The target is a SnoaL-like domain-containing protein from Dietzia.

Target sequence: MKFEMPGNCGNSPRMQTVAEFARAWGEADSEFFGEWFSGEPEWAVLPGEASTSDVMNNLRGDIEELQILDVVTHGKFGSVDGTARTKSGDRLHFAHFLVFTSAAKSGKIASIRSYLVGA

Starting nanobody, numbered sequentially along the chain: QVQLVESGGGLVQVGGSLRLSCVVSGSISSLLLIGWYRQAPGKRREMVADIFFDDLTNYAGSVKGRFTISRDNAKKTSYLQMNNVKPEDTGVYYCRLLNGDSYWGQGTQVTVSS

The two are predicted to dock like this:
Amino acid sequence: MKFEMPGNCGNSPRMQTVAEFARAWGEADSEFFGEWFSGEPEWAVLPGEASTSDVMNNLRGDIEELQILDVVTHGKFGSVDGTARTKSGDRLHFAHFLVFTSAAKSGKIASIRSYLVGA
Amino acid sequence: QVQLVESGGGLVQVGGSLRLSCVVSGSISSLLLIGWYRQAPGKRREMVADIFFDDLTNYAGSVKGRFTISRDNAKKTSYLQMNNVKPEDTGVYYCRLLNGDSYWGQGTQVTVSS
Repeated sequence: MKFEMPGNCGNSPRMQTVAEFARAWGEADSEFFGEWFSGEPEWAVLPGEASTSDVMNNLRGDIEELQILDVVTHGKFGSVDGTARTKSGDRLHFAHFLVFTSAAKSGKIASIRSYLVGA
Repeated sequence: QVQLVESGGGLVQVGGSLRLSCVVSGSISSLLLIGWYRQAPGKRREMVADIFFDDLTNYAGSVKGRFTISRDNAKKTSYLQMNNVKPEDTGVYYCRLLNGDSYWGQGTQVTVSS
């Protein structure tokens, strides 16, 4: 997978973790998820009624390019948005809203809301 | 203390099927991420498949469509169903649990005979 992000997305530990979540999501990087998830986090995919695992299993290994646009963090919250292109050439826009267990940089990911448009 | 025990390895003919099991015992609250790795002689250990607590799965390209990973949280067990096996599937198969720390089993031998 080709991966791009703005140079200012890694200026803090929390921003770096949020950017790495987007990369790990696109690359299906199980090491990141095993390290950074707080037990069994809540992960919802929006819009739609399909289960997160159904949607994400259809996307795993299919993303060819991923570009981060912006990363924003505040306290225990973080968000990353961007665009991705699948191997079939389909484009999608994504935003992941993350809630960590605490505001400390060692806090783990407790919940994720993933907004996928064009998926 | 967490222990992982693989079973179900053995000899299998090309094109055949085999089911591996990994039982997790000890003080563990969940199977956050459990998966299978393999190592052929003279090669590096490689990821084969893994599955998250919410059934999110990942497969190596070489096994996708042929192997299926699953888990049973009540039994603290992961399964690897290996179908249409090929000679290149020969190796030692290791179970791995990642739940903050990484835990490995001792491995089970799979040998694909022509």

All structures and binding effects here are computed estimates that only experiments could confirm.

## Variant 1: L98->V

The predicted effect of L98->V, in CDR3, was negative. The leucine had rested against E31 and G34 on a target helix, and with valine the complex could not be modelled reliably. The shorter side chain may have been unable to reach that surface. The starting design remained the baseline.

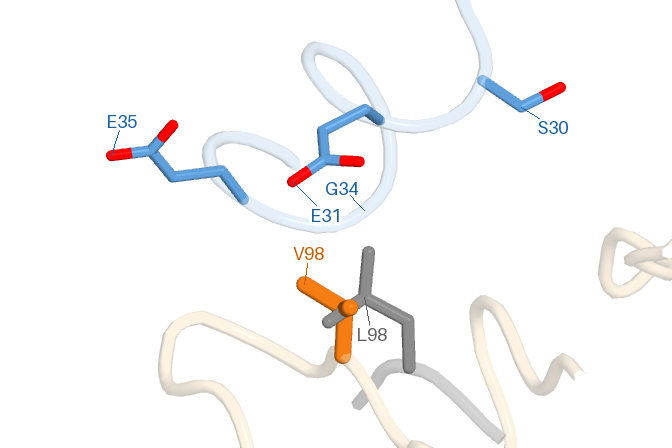
L98->V is shown near target S30, E31, G34 and E35, with the old side chain gray, the new one orange and target residues blue. The close-ups each come from a single predicted structure, whose polar contacts are dashed; the text goes by what most predictions agree on, which may be fewer bonds.

## Variant 2: F52->W and D55->P

Together, the CDR2 substitutions F52->W and D55->P had a strongly negative predicted effect. F52 had touched target S30, F33 and F37, while the backbone of D55 hydrogen-bonded to target N57. No dependable pose emerged. Tryptophan adds bulk and proline restricts the backbone, so either could have disturbed the fit.

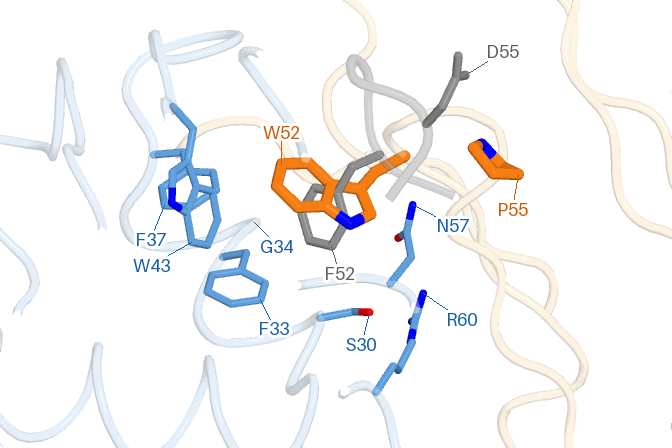
F52->W and D55->P are shown with target S30, F33, F37 and N57.

## Variant 3: L32->G and L98->F

Pairing L32->G in CDR1 with L98->F in CDR3 gave a large negative predicted effect. The leucines had shared target G34, with L32 also meeting F37 and L98 meeting E31. The variant's placement was uncertain, and removing one side chain could not be separated from enlarging the other.

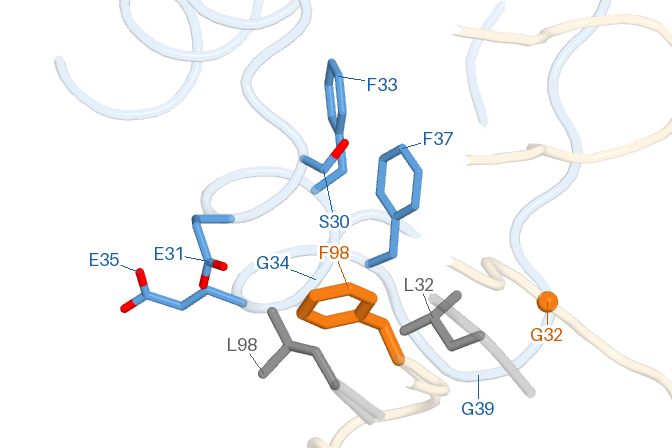
L32->G and L98->F appear beside target E31, G34 and F37.

## Variant 4: L32->K

For L32->K, the predicted effect was strongly negative. Leucine's contacts with target G34 and F37 gave way to a complex with no well-defined pose. A glycine and a phenylalanine offer no countercharge, so lysine was probably a poor match for this patch.

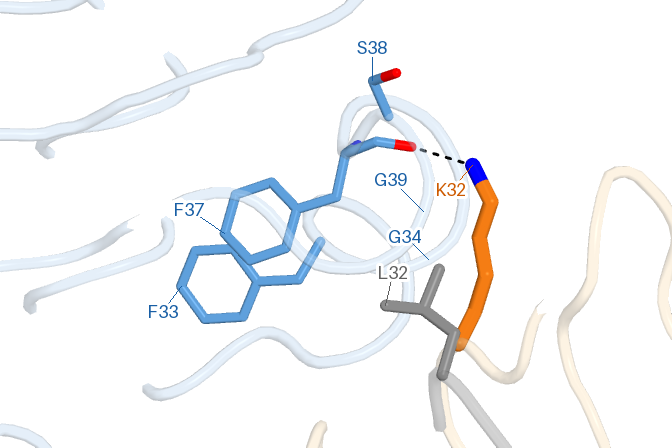
L32->K is shown near target F33, G34 and F37.

## Variant 5: L56->E

L56->E, in CDR2, was about neutral in its predicted effect. Leucine had lain against target M56, N57 and R60, whereas glutamate made no lasting contact, even with the oppositely charged R60. Binder T57 lost its backbone hydrogen bond to R60, and binder F53 gained contact with target T52. The leucine apparently contributed little that could not be offset. The baseline was unchanged.

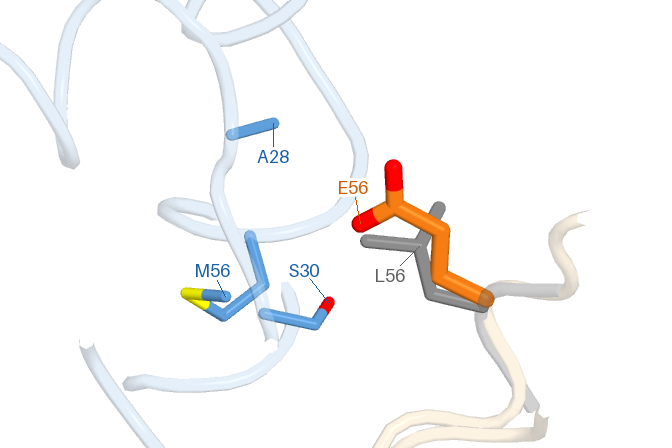
L56->E is shown with target A28, S30 and M56, the old binder overlaid on the new pose.

## Variant 6: F52->W

On its own, F52->W had a negative predicted effect. The phenylalanine had fitted against target S30, F33 and F37, but the tryptophan variant could not be placed with confidence, perhaps because the larger ring did not suit that space. The penalty was smaller than in variant 2, suggesting that the proline had added harm there.

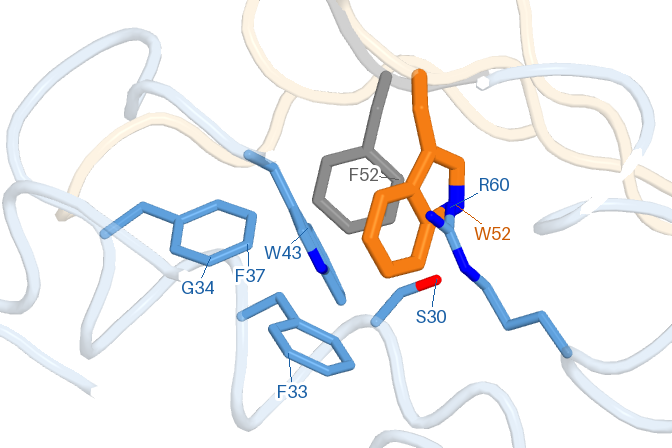
F52->W appears among target S30, F33, F37 and W43.

## Variant 7: S30->G

The binder's CDR1 substitution S30->G produced a negative predicted effect. Serine had touched E40 in a target loop, and glycine kept no consistent contact. Losing the side chain, or making CDR1 more flexible, could account for the result.

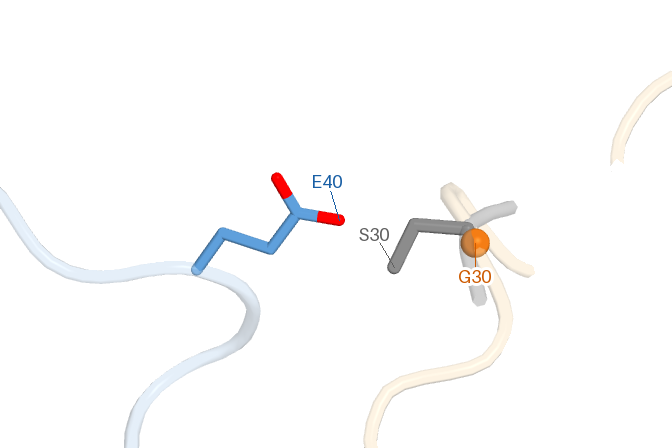
The binder's S30->G is shown beside target E40.

## Variant 8: L56->W

With L56->W, the predicted effect was positive. Tryptophan kept leucine's contacts with target N57 and R60, though not with M56. Binder D54 gained a salt bridge to R60, while binder T57 lost its backbone hydrogen bond to that residue. A broad aromatic ring can lie favorably against arginine and asparagine side chains, which may have helped alongside the new charge pair. This variant became the baseline.

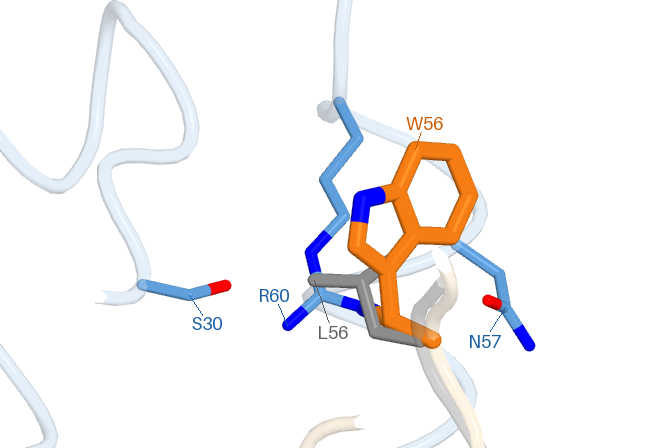
L56->W is shown with target S30, N57 and R60, the old binder overlaid on the new pose.

## Variant 9: S30->G and L32->I

Combining S30->G and L32->I in CDR1 had a negative predicted effect. Binder S30 had only grazed target G39 and E40, and glycine lost even that. Isoleucine preserved leucine's contacts with target G34, F37 and G39. Since S30->G had already been unfavorable alone, it was the likelier cause, although isoleucine was not tested separately.

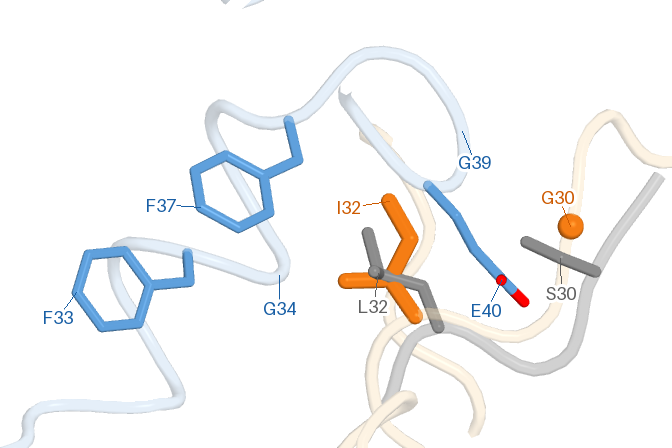
The binder's S30->G and L32->I appear near target G34, F37, G39 and E40.

## Variant 10: L98->N

The predicted effect of L98->N was strongly negative. In this baseline, leucine covered target E31, G34 and E35, but asparagine merely brushed E31 and G34. Binder L32 also lost contact with target G34 and G39. A hydrogen bond from binder D50 to target S30 and contact between binder W56 and target F33 did not compensate. As with valine, the side chain seemed unable to match leucine's nonpolar reach across the helix.

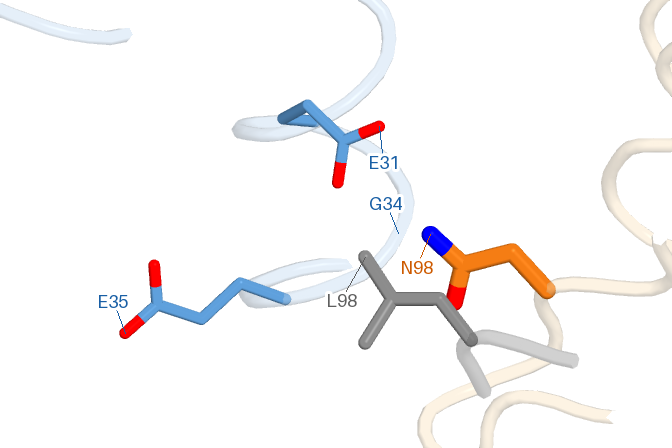
L98->N is shown against target E31, G34 and E35.

## Variant 11: S30->F and L32->V

S30->F and L32->V together had a strongly positive predicted effect. Phenylalanine made fuller contact with target G39 and E40 than serine had, while valine kept F37 and G39 but gave up G34. Binder G100 gained a backbone-to-backbone hydrogen bond with target F37, and binder F53 lost contact with E40.

A larger ring beside a smaller hydrophobic residue may have seated CDR1 better against this target loop, but neither substitution was tested alone. Both joined W56 in the new baseline.

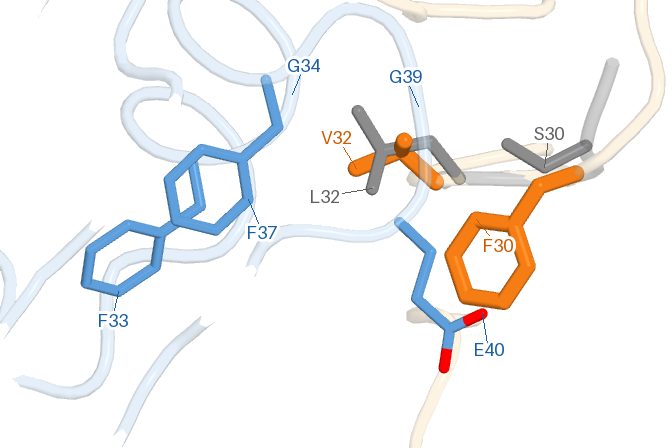
The binder's S30->F and L32->V are shown with target G34, F37, G39 and E40.

## Variant 12: F52->W

Tried on the updated baseline, F52->W had a large negative predicted effect. Phenylalanine had contacted target S30, F33 and M56. Tryptophan kept S30 and F33, lost M56, and reached A28, D29 and R60. Binder F53 gained target W43, and binder D50 no longer sat near the like-charged target E31, but binder L98 lost target E35.

These contacts did not readily explain the penalty. The larger ring may have shifted the binder into a poorer fit despite touching more of the target.

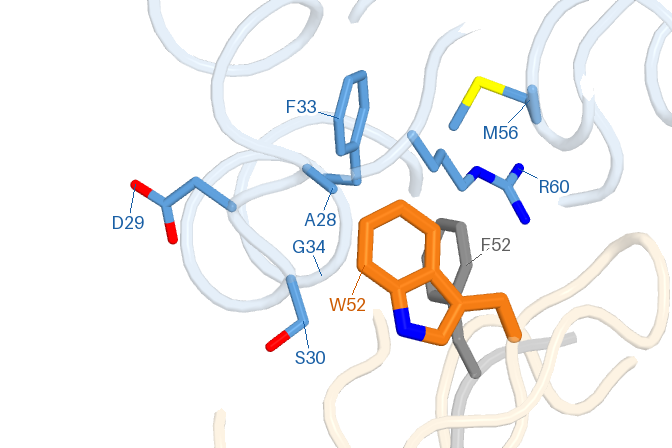
F52->W appears among target A28, D29, S30, F33, M56 and R60.

## Variant 13: D54->I

In CDR2, D54->I yielded a positive predicted effect. Aspartate had touched target M56 and formed a salt bridge with R60. Isoleucine gave up the bridge and nestled against S53 and M56 on a target helix. Binder F52 regained contact with target F37, while binder W56 gained contact with F33 and a hydrogen bond to N57. Binder F53 lost target T52.

Exposed salt bridges compete with water, so a nonpolar fit beside the methionine, with better-seated neighbors, was plausibly worth more. I54 was carried into the baseline.

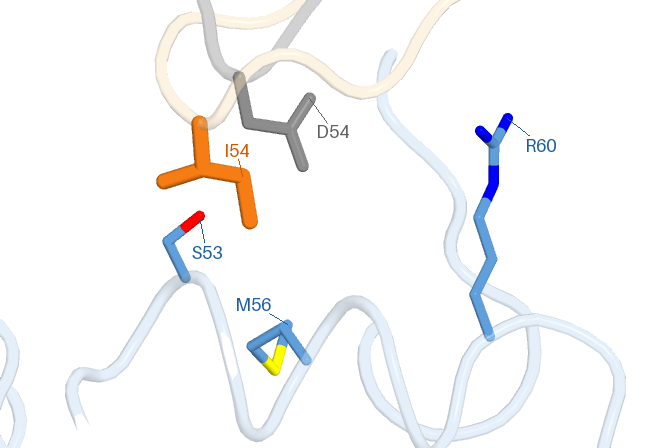
D54->I is shown with target S53, M56 and R60.

## Variant 14: L98->F and G100->S

For the CDR3 pair L98->F and G100->S, the predicted effect was strongly negative. Phenylalanine touched the same target residues as leucine: E31, G34 and E35. G100 had made backbone hydrogen bonds with target G34 and F37, but serine kept only the one to G34. Binder W56 also lost its hydrogen bond to target N57. Added bulk at either position might have disrupted the close approach to the target.

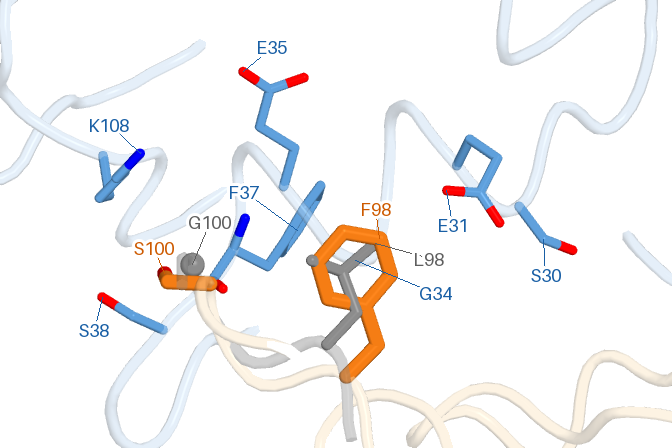
L98->F and G100->S appear near target E31, G34, E35 and F37.

## Variant 15: L33->H

L33->H, in CDR1, carried a large negative predicted effect. Leucine had sat against target S30, and with histidine the binding arrangement was unresolved. A rigid, more polar ring may have fitted poorly there, though that contact alone hardly explained so large a change.

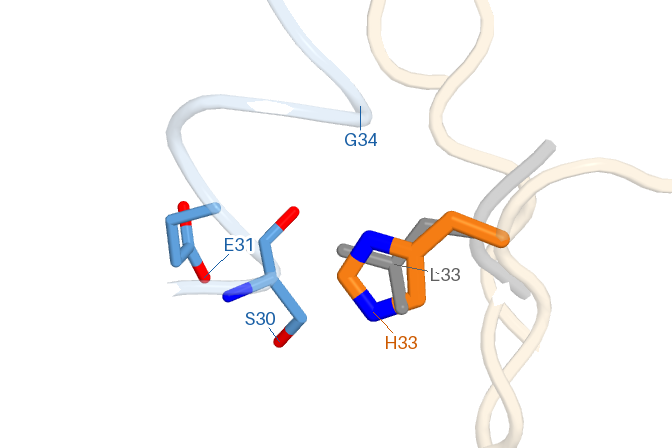
L33->H is shown beside target S30, E31 and G34.

## Variant 16: V32->K

The predicted effect of V32->K was strongly negative. Valine had contacted target F37 and G39, and lysine again left the complex without a trustworthy pose. Together with variant 4, this suggested that the patch did not tolerate a long, positively charged side chain.

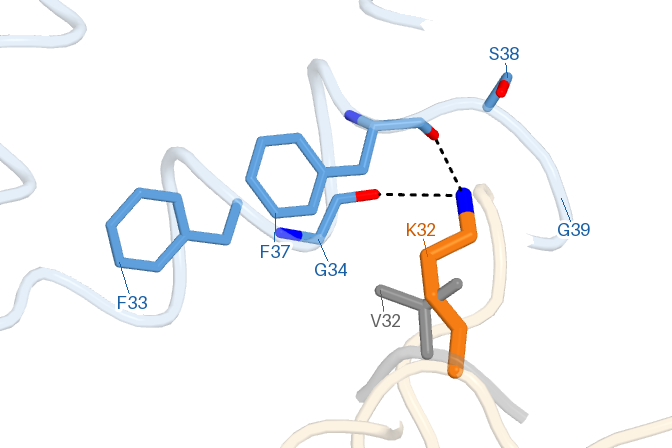
V32->K appears near target F37, S38 and G39.

## Variant 17: N99->D and G100->A

Introducing N99->D and G100->A into CDR3 gave a negative predicted effect. N99 had skimmed target G34, F37, S38 and G39, whereas aspartate contacted S38 and hydrogen-bonded to the backbone of G39. Alanine retained glycine's backbone hydrogen bonds to G34 and F37, and binder I54 gained a backbone hydrogen bond to target N57.

The contacts did not account for the decline. Extra negative charge near an acidic surface, or the loss of glycine's flexibility, could have contributed.

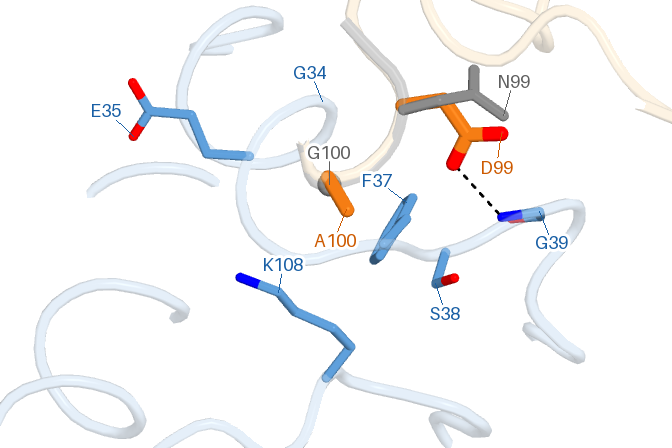
N99->D and G100->A are shown with target G34, F37, S38 and G39.

## Variant 18: R96->K and N99->D

When R96->K accompanied N99->D in CDR3, the predicted effect was strongly negative. Arginine's salt bridge to target E31 dwindled to a faint contact with lysine. D99 again replaced asparagine's light contacts with a hydrogen bond to the target G39 backbone, and binder D50 was no longer close to E31. Lysine keeps the charge but lacks arginine's reach and forked tip, making the lost bridge a plausible cause, though it was not isolated.

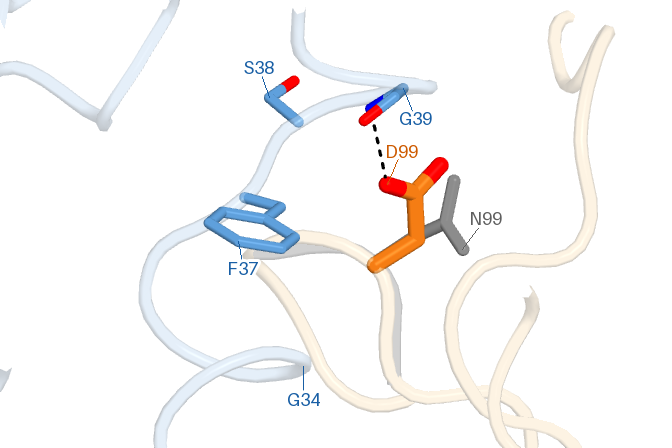
N99->D is shown near target G34, F37, S38 and G39.

## Variant 19: F52->R and W56->I

Making F52->R and W56->I together in CDR2 had a large negative predicted effect. F52 had contacted target S30, F33 and F37. W56 had touched A28, F33, M56 and R60 and hydrogen-bonded to N57. Without these rings, no convincing pose was found. Arginine put a charge beside target phenylalanines, and isoleucine lacked tryptophan's breadth and hydrogen-bond donor, so both may have hurt.

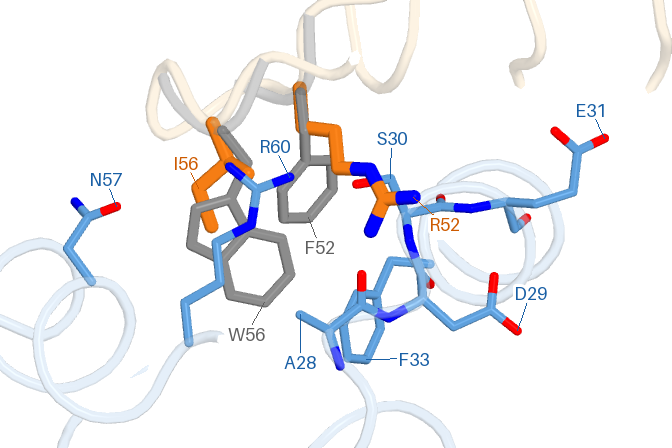
F52->R and W56->I are shown with target A28, S30, F33, N57 and R60, the variant overlaid on the earlier design's pose.

## The best design

Variant 13 was the best overall, carrying S30->F, L32->V, D54->I and L56->W. Its predicted binding was far better than that of the starting nanobody, and its interface was modelled with confidence.

Final sequence: QVQLVESGGGLVQVGGSLRLSCVVSGSISFLVLIGWYRQAPGKRREMVADIFFIDWTNYAGSVKGRFTISRDNAKKTSYLQMNNVKPEDTGVYYCRLLNGDSYWGQGTQVTVSS

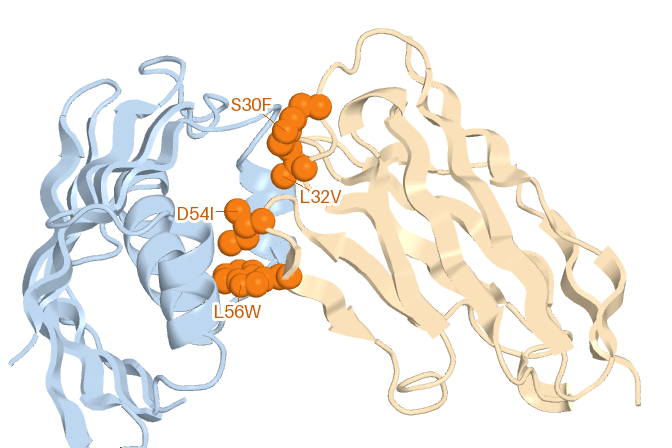
The whole final complex is shown with the target pale blue, the binder pale orange and side chains that differ from the start as orange spheres.

## What this target wants

In CDR1, the predictions favored an aromatic residue at binder position 30 together with a compact hydrophobic one at 32, covering the target loop from F37 to E40. They also favored keeping L33 against target S30.

In CDR2, they favored phenylalanine at 52 against target S30, F33 and F37, a nonpolar isoleucine at 54 beside S53 and M56, and tryptophan at 56 spanning F33, N57 and R60. Binder F53 touched target F37 and P41, and binder T57 and N58 hydrogen-bonded to R60, but these positions were never varied.

In CDR3, the preferred combination was arginine at 96 for the salt bridge to target E31, leucine at 98 across E31, G34 and E35, asparagine at 99, and glycine at 100, whose backbone bonded to G34 and F37.

The predictions argued against glycine at binder position 30, lysine at 32, histidine at 33, tryptophan at 52, and valine or asparagine at 98. G32, R52, P55, I56, K96, F98, D99, and S100 or A100 appeared only in unfavorable pairs, so the case against each was less certain. Overall, the predictions favored well-fitted nonpolar and aromatic side chains, and extra contacts or hydrogen bonds did not by themselves make a better design.